The target was the LPS-assembly lipoprotein from the endosymbiont of Bathymodiolus septemdierum str. Myojin knoll.

Target sequence: MSITGNSNGAFATEFKKHLSAKAERTLTVKIGDEVQKQQAIAYTKGVASSYTLILSVPVEISRGKKILLSKKLTASTTVSDITTSQADRLRIGDSYVQLRKALVVKLLRRLNALK

Starting antibody Fv (chains H: and L:, each numbered sequentially; unprefixed residues are the target's): VH: QVQLQESGPGLVKPSETLSLTCTVSGGSISNRAILWGWIRQPPGKGLEWIGSIYSSGRTNYNPSLKSRVTISVDTSKNQFSLKMNSMTAADTAVYYCARIEDDTGIYIPNSLELAIYYWGQGTLVTVSS VL: QSALTQPPSVSGAPGQRVAISCTGSSANIIGQVFVHWYQQLPRTAPKLLIYGDDERPSGVPDRFSGSQSGTSASLVITGLQPEDEADYFCQSIDPSLRAIVFGTGTKVTVL

Backbone model:
């Protein structure tokens, strides 16, 4: 299996942890850039205190020059009781770590269906 | 195979408390990534989510029902339960227990991709004098 | 309570294509979340039919597919079969209430 595009970023690094020596060698996975979005959904005293967190990664799966799949993989969650504290910044970071792992599972599931 | 079975009374008098239990077999209720829920359907009508619980005890309830609903989990019995106070005729419905997931196995506490992968058979609860 | 609006009924002859719409009352319900679909055969519990980004659980035929754009989602049944006569519900999550929200339901009749 060949990995192109953003092949050394956080998503590609997580994806590579799941590849085996038996990985399909004729497939190329082109990985786009992560997009992280945060949308306020609740306010406390006029300051945003709850957010939707969204992670998106464009992916393209091909065999030779034939495109088999082109999709923006997306996962989302919410966080609540957010302040400006360091602990809350770590909570948001941890959420994106989990969303990234979920997107890798979705990519692996799509790859398995194309075998 | 994961299976869910509702148990409890089929008839409840007005103003009394409904108590239902869901027994989980073929899988552990203790998986922290799985959410356990209650859903009801009045005869001939649509589906209404009542509430959900993680094995940790953390709950989320339908705001319209929250004041009279309690969901609990007993990991030692592989069960979770519903109590609904102050029952009225409008609460007559088929009650389903449910296993709810975002399908990846990744623990995401408030995932926006939750779906109901396993449903119980449902139990009809009638509220009548 | 927030609701997802579906047509009360749709119909088609065997072999035809039918589509069921699911429209949110707020862009927050559909625009940032996936819409899932359930089939409920008469006198049975619902079962998951389509989830996430147009995925099907094992055993669901590929004539069932889903799509979503903006504040709307659609379930499509191609090659309609008599056994497809059932109620169909969409489902999403209201992020602000952290609530599971079901659509109003659509009865599919096979003519």
């Amino acid at each position: 299996m060949s990995i192109t595009g953003n092949s050394n970023g956080a998503f590609a690094t997580e994806f590579k942890k799941h590849l085996s020596a038996k990985a399909e060698r004729t497939l190329t996975v082109k990985i786009g850039d992560e997009v992280q979005k945060q949308q306020a959904i609740a306010y406390t005293k006029g300051v945003a205190s709850s957010y939707t967190l969204i992670l998106s990664v464009p992916v393209e799966i091909s065999r030779g020059k034939k495109i088999l799949l082109s999709k923006k993989l997306t996962a989302s969650t919410t966080v609540s009781d957010i302040t400006t504290s360091q602990a809350d910044r770590l909570r948001i970071g941890d959420s994106y770590v989990q969303l990234r792992k979920a997107l890798v599972v979705k990519l692996l599931r799509r790859l398995n269906a194309l075998k | 195979q994961v299976q869910l079975q509702e148990s409890g009374p089929g008839l409840v008098k007005p103003s009394e408390t409904l108590s239902l239990t869901c027994t989980v077999s073929g899988g552990s209720i203790s998986n922290r990534a799985i959410l356990w829920g209650w859903i009801r359907q009045p005869p001939g009508k649509g589906l209404e989510w009542i509430g959900s619980i993680y094995s940790s005890g953390r709950t989320n309830y339908n705001p319209s029902l929250k004041s009279r609903v309690t969901i609990s989990v007993d990991t030692s019995k592989n069960q979770f339960s519903l109590k609904m106070n102050s029952m009225t005729a409008a609460d007559t419905a088929v009650y389903y227990c449910a296993r709810i997931e975002d399908d990846t196995g990744i623990y995401i506490p408030n995932s926006l991709e939750l779906a109901i992968y396993y449903w119980g058979q449902g139990t009809l609860v009638t509220v009548s004098s | 309570q927030s609701a997802l609006t579906q047509p009360p009924s749709v119909s088609g002859a065997p072999g035809q294509r039918v589509a069921i719409s699911c429209t949110g009352s707020s862009a927050n319900i559909i625009g940032q979340v996936f819409v899932h679909w359930y089939q409920q055969l008469p006198r049975t519990a619902p079962k998951l039919l389509i989830y996430g980004d147009d995925e099907r659980p094992s055993g669901v035929p590929d004539r069932f597919s889903g799509s979503q754009s903006g504040t709307s989602a659609s379930l499509v049944i191609t090659g309609l079969q008599p056994e497809d006569e059932a109620d169909y519900f969409c489902q999403s999550i209201d992020p602000s209430l952290r609530a599971i929200v079901f659509g109003t339901g659509t009865k599919v009749t096979v003519l």

Nothing was tested in a lab, so every structure and every effect on binding is a model's prediction.

## Variant 1: H:D103P

H:D103P, in CDR-H3, was predicted to be helpful. The aspartate had formed a salt bridge with Arg109 on the target's helix, whereas proline hydrogen-bonded to that residue through its backbone. Proline's ring restricts backbone motion, so a steadier loop may have outweighed the lost charge pair. This variant became the current lead.

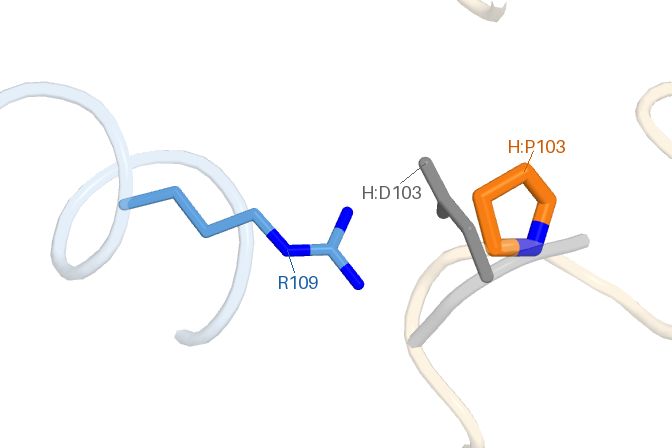
H:D103P beside Arg109, with the old side chain in gray, the new one in orange and the target in blue. These views use one predicted model apiece and draw its polar contacts as dashes; some don't hold up in repeat predictions, and the text doesn't count them.

## Variant 2: H:Y107I, H:I108V, L:F34L, L:P95L

Together, H:Y107I, H:I108V, L:F34L and L:P95L had a strongly negative predicted effect. In CDR-H3, the shorter H:Val108 kept Thr77 but traded Leu99 for Gln98. In CDR-L1, L:Leu34 lost the phenylalanine's contact with Thr74 and only grazed Ser76. The other edited positions stayed peripheral. Poorer hydrophobic packing was a plausible cause, despite a new hydrogen bond from L:Tyr51 to Arg109.

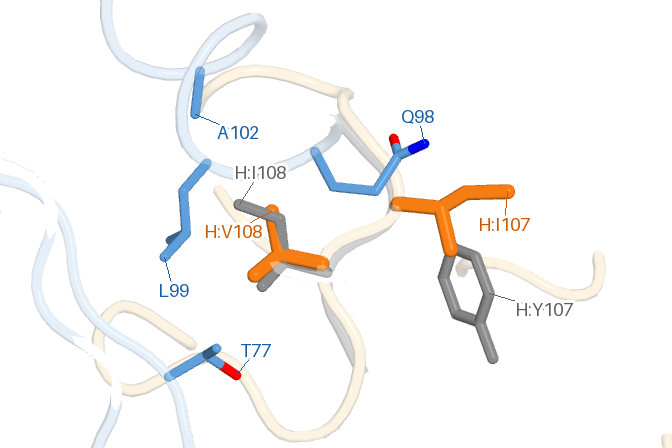
H:I108V and H:Y107I with Thr77, Gln98, Leu99 and Ala102.

## Variant 3: H:I106L, H:Y107R, L:S96A, L:R98G

The combination of H:I106L, H:Y107R, L:S96A and L:R98G was computed to be unfavorable. H:Ile106 had lain along the helix against Gln98, Lys101, Ala102 and Val105. Leucine, equal in size but branched differently, reached only Lys101 and Val105, and nearby H:Ile108 lost Thr77 and Leu99. The other edited residues had made only faint contact. Side-chain shape probably mattered here, though no edit was isolated.

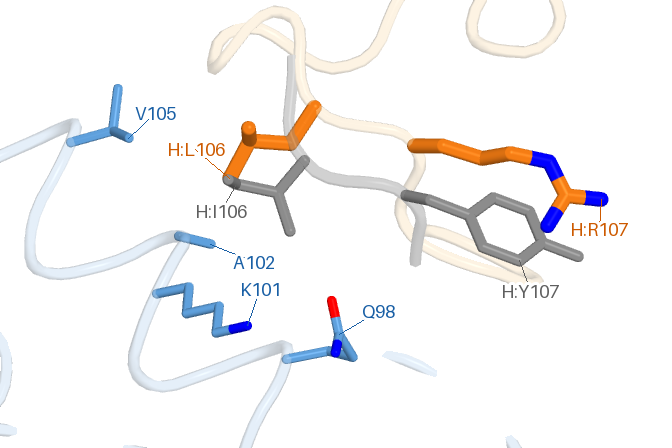
H:I106L and H:Y107R with Gln98, Lys101, Ala102 and Val105.

## Variant 4: L:Y51I

The framework edit L:Y51I was predicted to destabilize the complex greatly. Tyrosine and isoleucine both merely brushed Arg109, so direct contacts did not explain the result. The binder shifted on the target, however, suggesting that the aromatic ring helped position the neighboring loops.

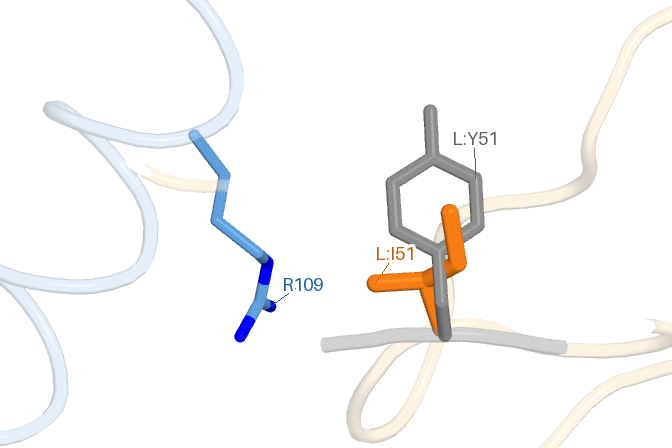
L:Y51I near Arg109, with the old binder laid onto the new pose.

## Variant 5: H:I100L, H:Y117D, L:I30F, L:R98S

With H:I100L, H:Y117D, L:I30F and L:R98S, the design was superior by the score. The first three positions had no lasting target contact before or after. In CDR-L3, L:Arg98 had skimmed Thr78 and Ser80, while serine skimmed only Thr78. Unedited H:Ile108 gained contact with Gln98, hinting at an indirect adjustment of CDR-H3, but the cause remained unclear. All four edits joined the current lead.

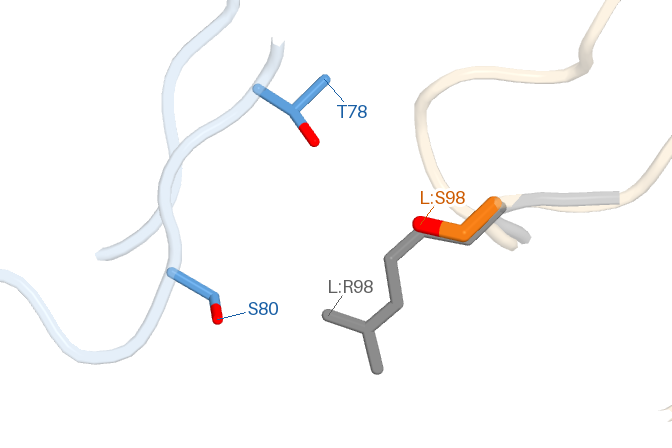
L:R98S with Thr78 and Ser80.

## Variant 6: H:P103D

Restoring aspartate with H:P103D was predicted to be very harmful. The backbone hydrogen bond to Arg109 stayed and the salt bridge returned. H:Glu113 also gained contacts with Ala75 and Ser76, while L:Asp53 stopped resting against Lys71. As in the first variant, proline's rigidity seemed to be worth more than the charge pair.

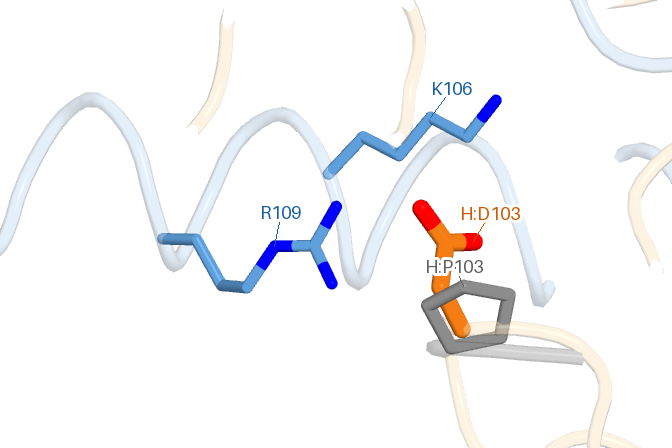
H:P103D with Lys106 and Arg109.

## Variant 7: H:P103D, H:N110Q, H:L112G, L:P95N

H:P103D, H:N110Q, H:L112G and L:P95N were jointly computed to be highly unfavorable. The binder could not be placed reliably, so its new contacts were unknown. In the current lead, CDR-H3 residues H:Asn110 and H:Leu112 paired backbone to backbone with the target's strand at Thr78 and Ser76. Flexible glycine may have loosened that pairing, although H:P103D had already been costly alone.

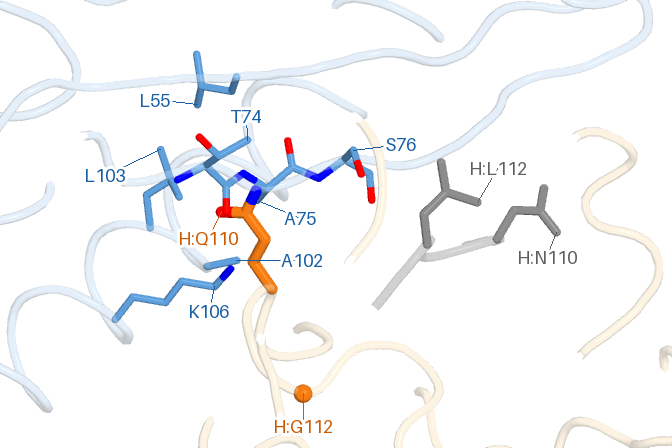
H:N110Q and H:L112G laid onto the earlier pose, near Thr74, Ala75, Ser76 and Lys106.

## Variant 8: H:L112H

The predicted effect of H:L112H was positive. Leucine had covered Ser76, Thr77 and Thr78. Histidine kept the backbone bond to Ser76, lay against Thr52, Ser76 and Thr77, and added hydrogen bonds to Ser76 and Thr78. A ring that can both pack and hydrogen-bond apparently suited this hydroxyl-rich surface better than a purely greasy side chain. The edit was carried into the current lead.

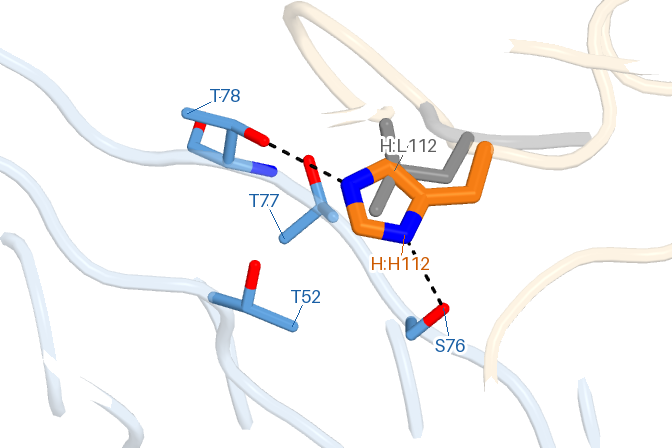
H:L112H with Thr52, Ser76, Thr77 and Thr78.

## Variant 9: H:Y107S, L:F34Y, L:D53Y, L:D54S

The variant carrying H:Y107S, L:F34Y, L:D53Y and L:D54S was inferior by the score. L:Tyr34 exchanged packing against Thr74 and Ala75 for hydrogen bonds to Lys106 and the Thr74 backbone. In CDR-L2, L:Tyr53 lost the aspartate's backbone bond to Arg110 and most of its contact with Lys71, while L:Ser54 drifted out of contact. H:Ser107 remained marginal. Removing acidic residues beside a basic patch may have outweighed the new bonds.

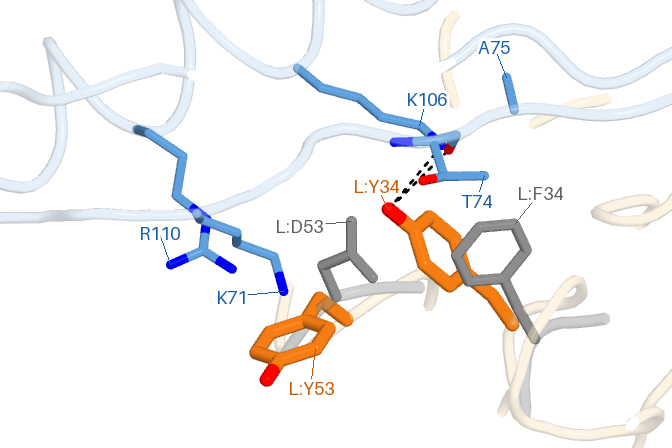
L:F34Y and L:D53Y with Lys71, Thr74, Ala75, Lys106 and Arg110.

## Variant 10: H:I106A

On its own, H:I106A was predicted to be harmful. Alanine's methyl group retained Ala102 but lost Gln98, Lys101 and Val105. This suggested that the helix needed a side chain large enough to cover its nonpolar surface, including the hydrocarbon stems of glutamine and lysine.

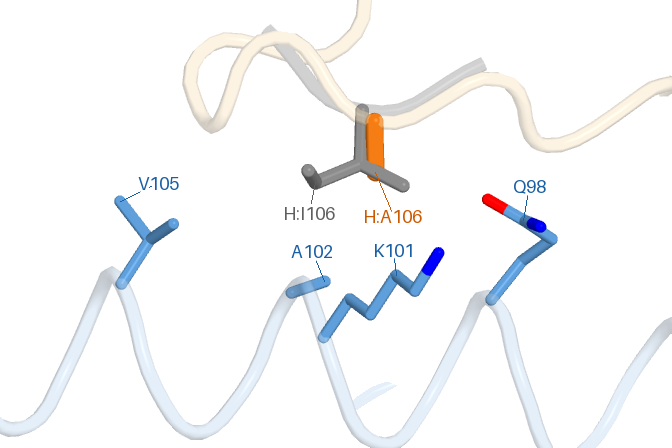
H:I106A with Gln98, Lys101, Ala102 and Val105.

## Variant 11: H:T104F, H:N110F, H:E113Q, L:D53Y

H:T104F, H:N110F, H:E113Q and L:D53Y together were predicted to destabilize the complex severely. No dependable binding arrangement emerged. Previously, compact H:Thr104 had nestled against Ala102, Val105 and Lys106, H:Asn110 had followed the strand, and H:Glu113 had formed a salt bridge with Lys106. Bulky rings may have crowded these sites, and the loss of acidic groups may have added to the cost.

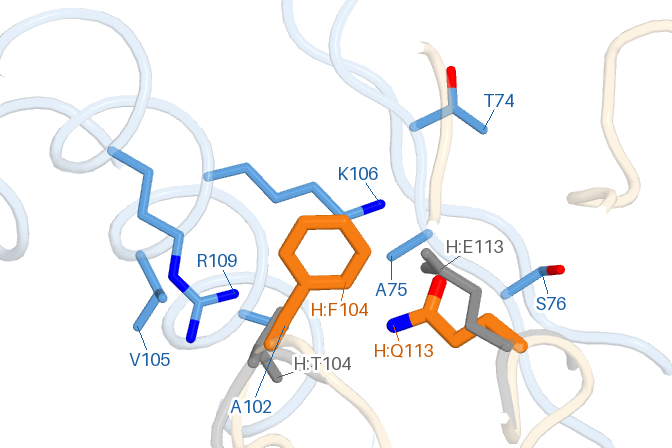
H:T104F and H:E113Q laid onto the earlier pose, near Ser76, Ala102, Val105 and Lys106.

## Variant 12: H:Y107R, H:N110P, L:F34Y, L:D53E

Combining H:Y107R, H:N110P, L:F34Y and L:D53E gave a sharply negative predicted effect. H:Pro110, lacking an amide hydrogen, lost the backbone pairing with Thr78. H:His112 lost its own pairing with Ser76, and H:Arg107 stayed clear of the target. L:Tyr34 hydrogen-bonded to Thr74, and L:Glu53 and its neighbors gained salt bridges to Lys71, Arg109 and Arg110. Those gains apparently could not make up for the disrupted strand pairing.

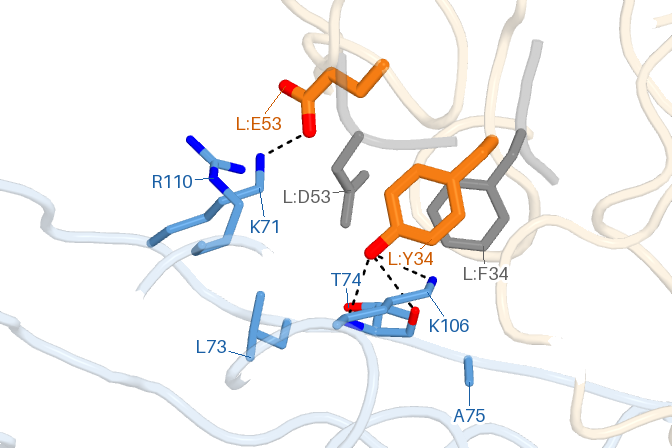
L:F34Y and L:D53E with Lys71, Thr74, Ala75, Lys106 and Arg110.

## Variant 13: H:I108H, H:E113K, L:E55R, L:P95K

The set H:I108H, H:E113K, L:E55R and L:P95K was far inferior by the score. The binder's placement became uncertain. H:Glu113 and L:Glu55 had paired with Lys106 and Arg110, so reversing their charges probably introduced repulsion. Polar histidine may also have fit poorly where H:Ile108 had bridged Thr77, Gln98 and Leu99.

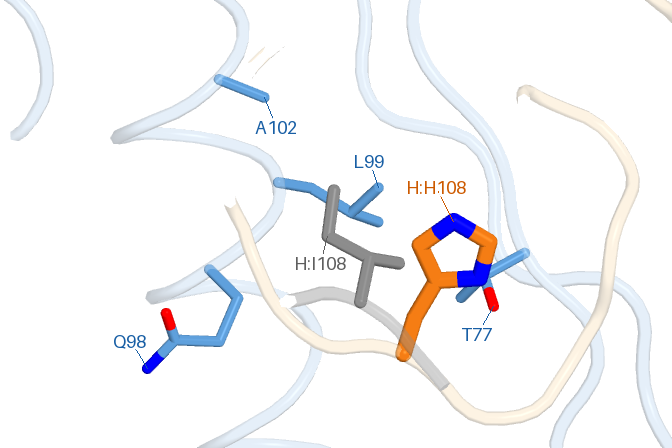
H:I108H laid onto the earlier pose, with Thr77, Gln98, Leu99 and Ala102.

## Variant 14: H:P103Q, H:P109H, H:H112L, L:F34V

H:P103Q, H:P109H, H:H112L and L:F34V were computed to be very unfavorable as a group. H:Gln103 kept the backbone bond to Arg109, but H:His109 lost the one to Thr77. H:Leu112 gave up histidine's extra hydrogen bonds, and small L:Val34 no longer reached Thr74 or Ala75. Replacing both prolines may also have slackened CDR-H3.

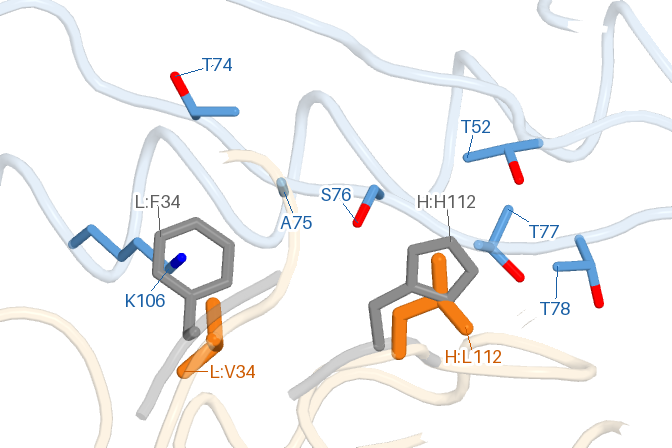
H:H112L and L:F34V with Thr52, the Thr74–Thr78 strand and Lys106.

## What the predictions favor

The best design was variant 8, carrying H:I100L, H:D103P, H:L112H, H:Y117D, L:I30F and L:R98S. It was far superior to the start by the score, with a confidently modelled interface.

Final sequence: VH: QVQLQESGPGLVKPSETLSLTCTVSGGSISNRAILWGWIRQPPGKGLEWIGSIYSSGRTNYNPSLKSRVTISVDTSKNQFSLKMNSMTAADTAVYYCARLEDPTGIYIPNSHELAIDYWGQGTLVTVSS VL: QSALTQPPSVSGAPGQRVAISCTGSSANIFGQVFVHWYQQLPRTAPKLLIYGDDERPSGVPDRFSGSQSGTSASLVITGLQPEDEADYFCQSIDPSLSAIVFGTGTKVTVL

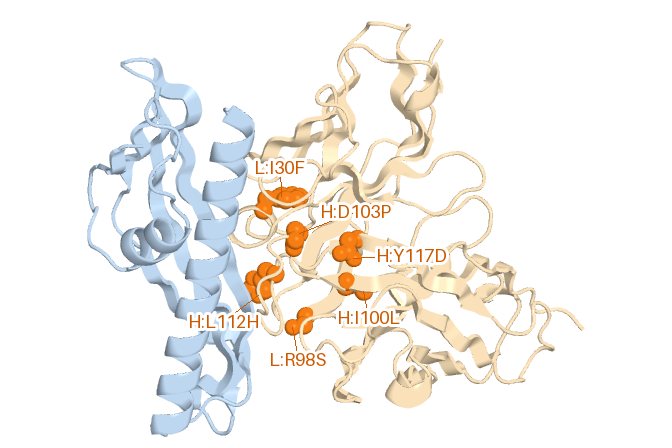
The whole final complex, with the target in pale blue, the binder in pale orange and the changed side chains as orange spheres.

The predictions favored a CDR-H3 that gripped both strand and helix. Along Ser76–Thr78, that meant backbone hydrogen bonds from H:Pro109, H:Asn110 and H:His112, with histidine's polar ring among the hydroxyls. Against the helix, it meant rigid H:Pro103, compact H:Thr104 and the branched, hydrophobic H:Ile106 and H:Ile108. Acidic H:Glu113, L:Asp53 and L:Glu55 faced the target's lysines and arginines, while aromatic L:Phe34 and L:Tyr51 supported the flank.

The clearest changes to avoid, each tried alone, were H:P103D, H:I106A and L:Y51I. Combined edits also argued, less directly, against charge reversals, bulky rings at H:104 or H:110, and proline or glycine where the backbone paired with the strand. Extra salt bridges did not ensure better predicted binding when loop shape or packing suffered.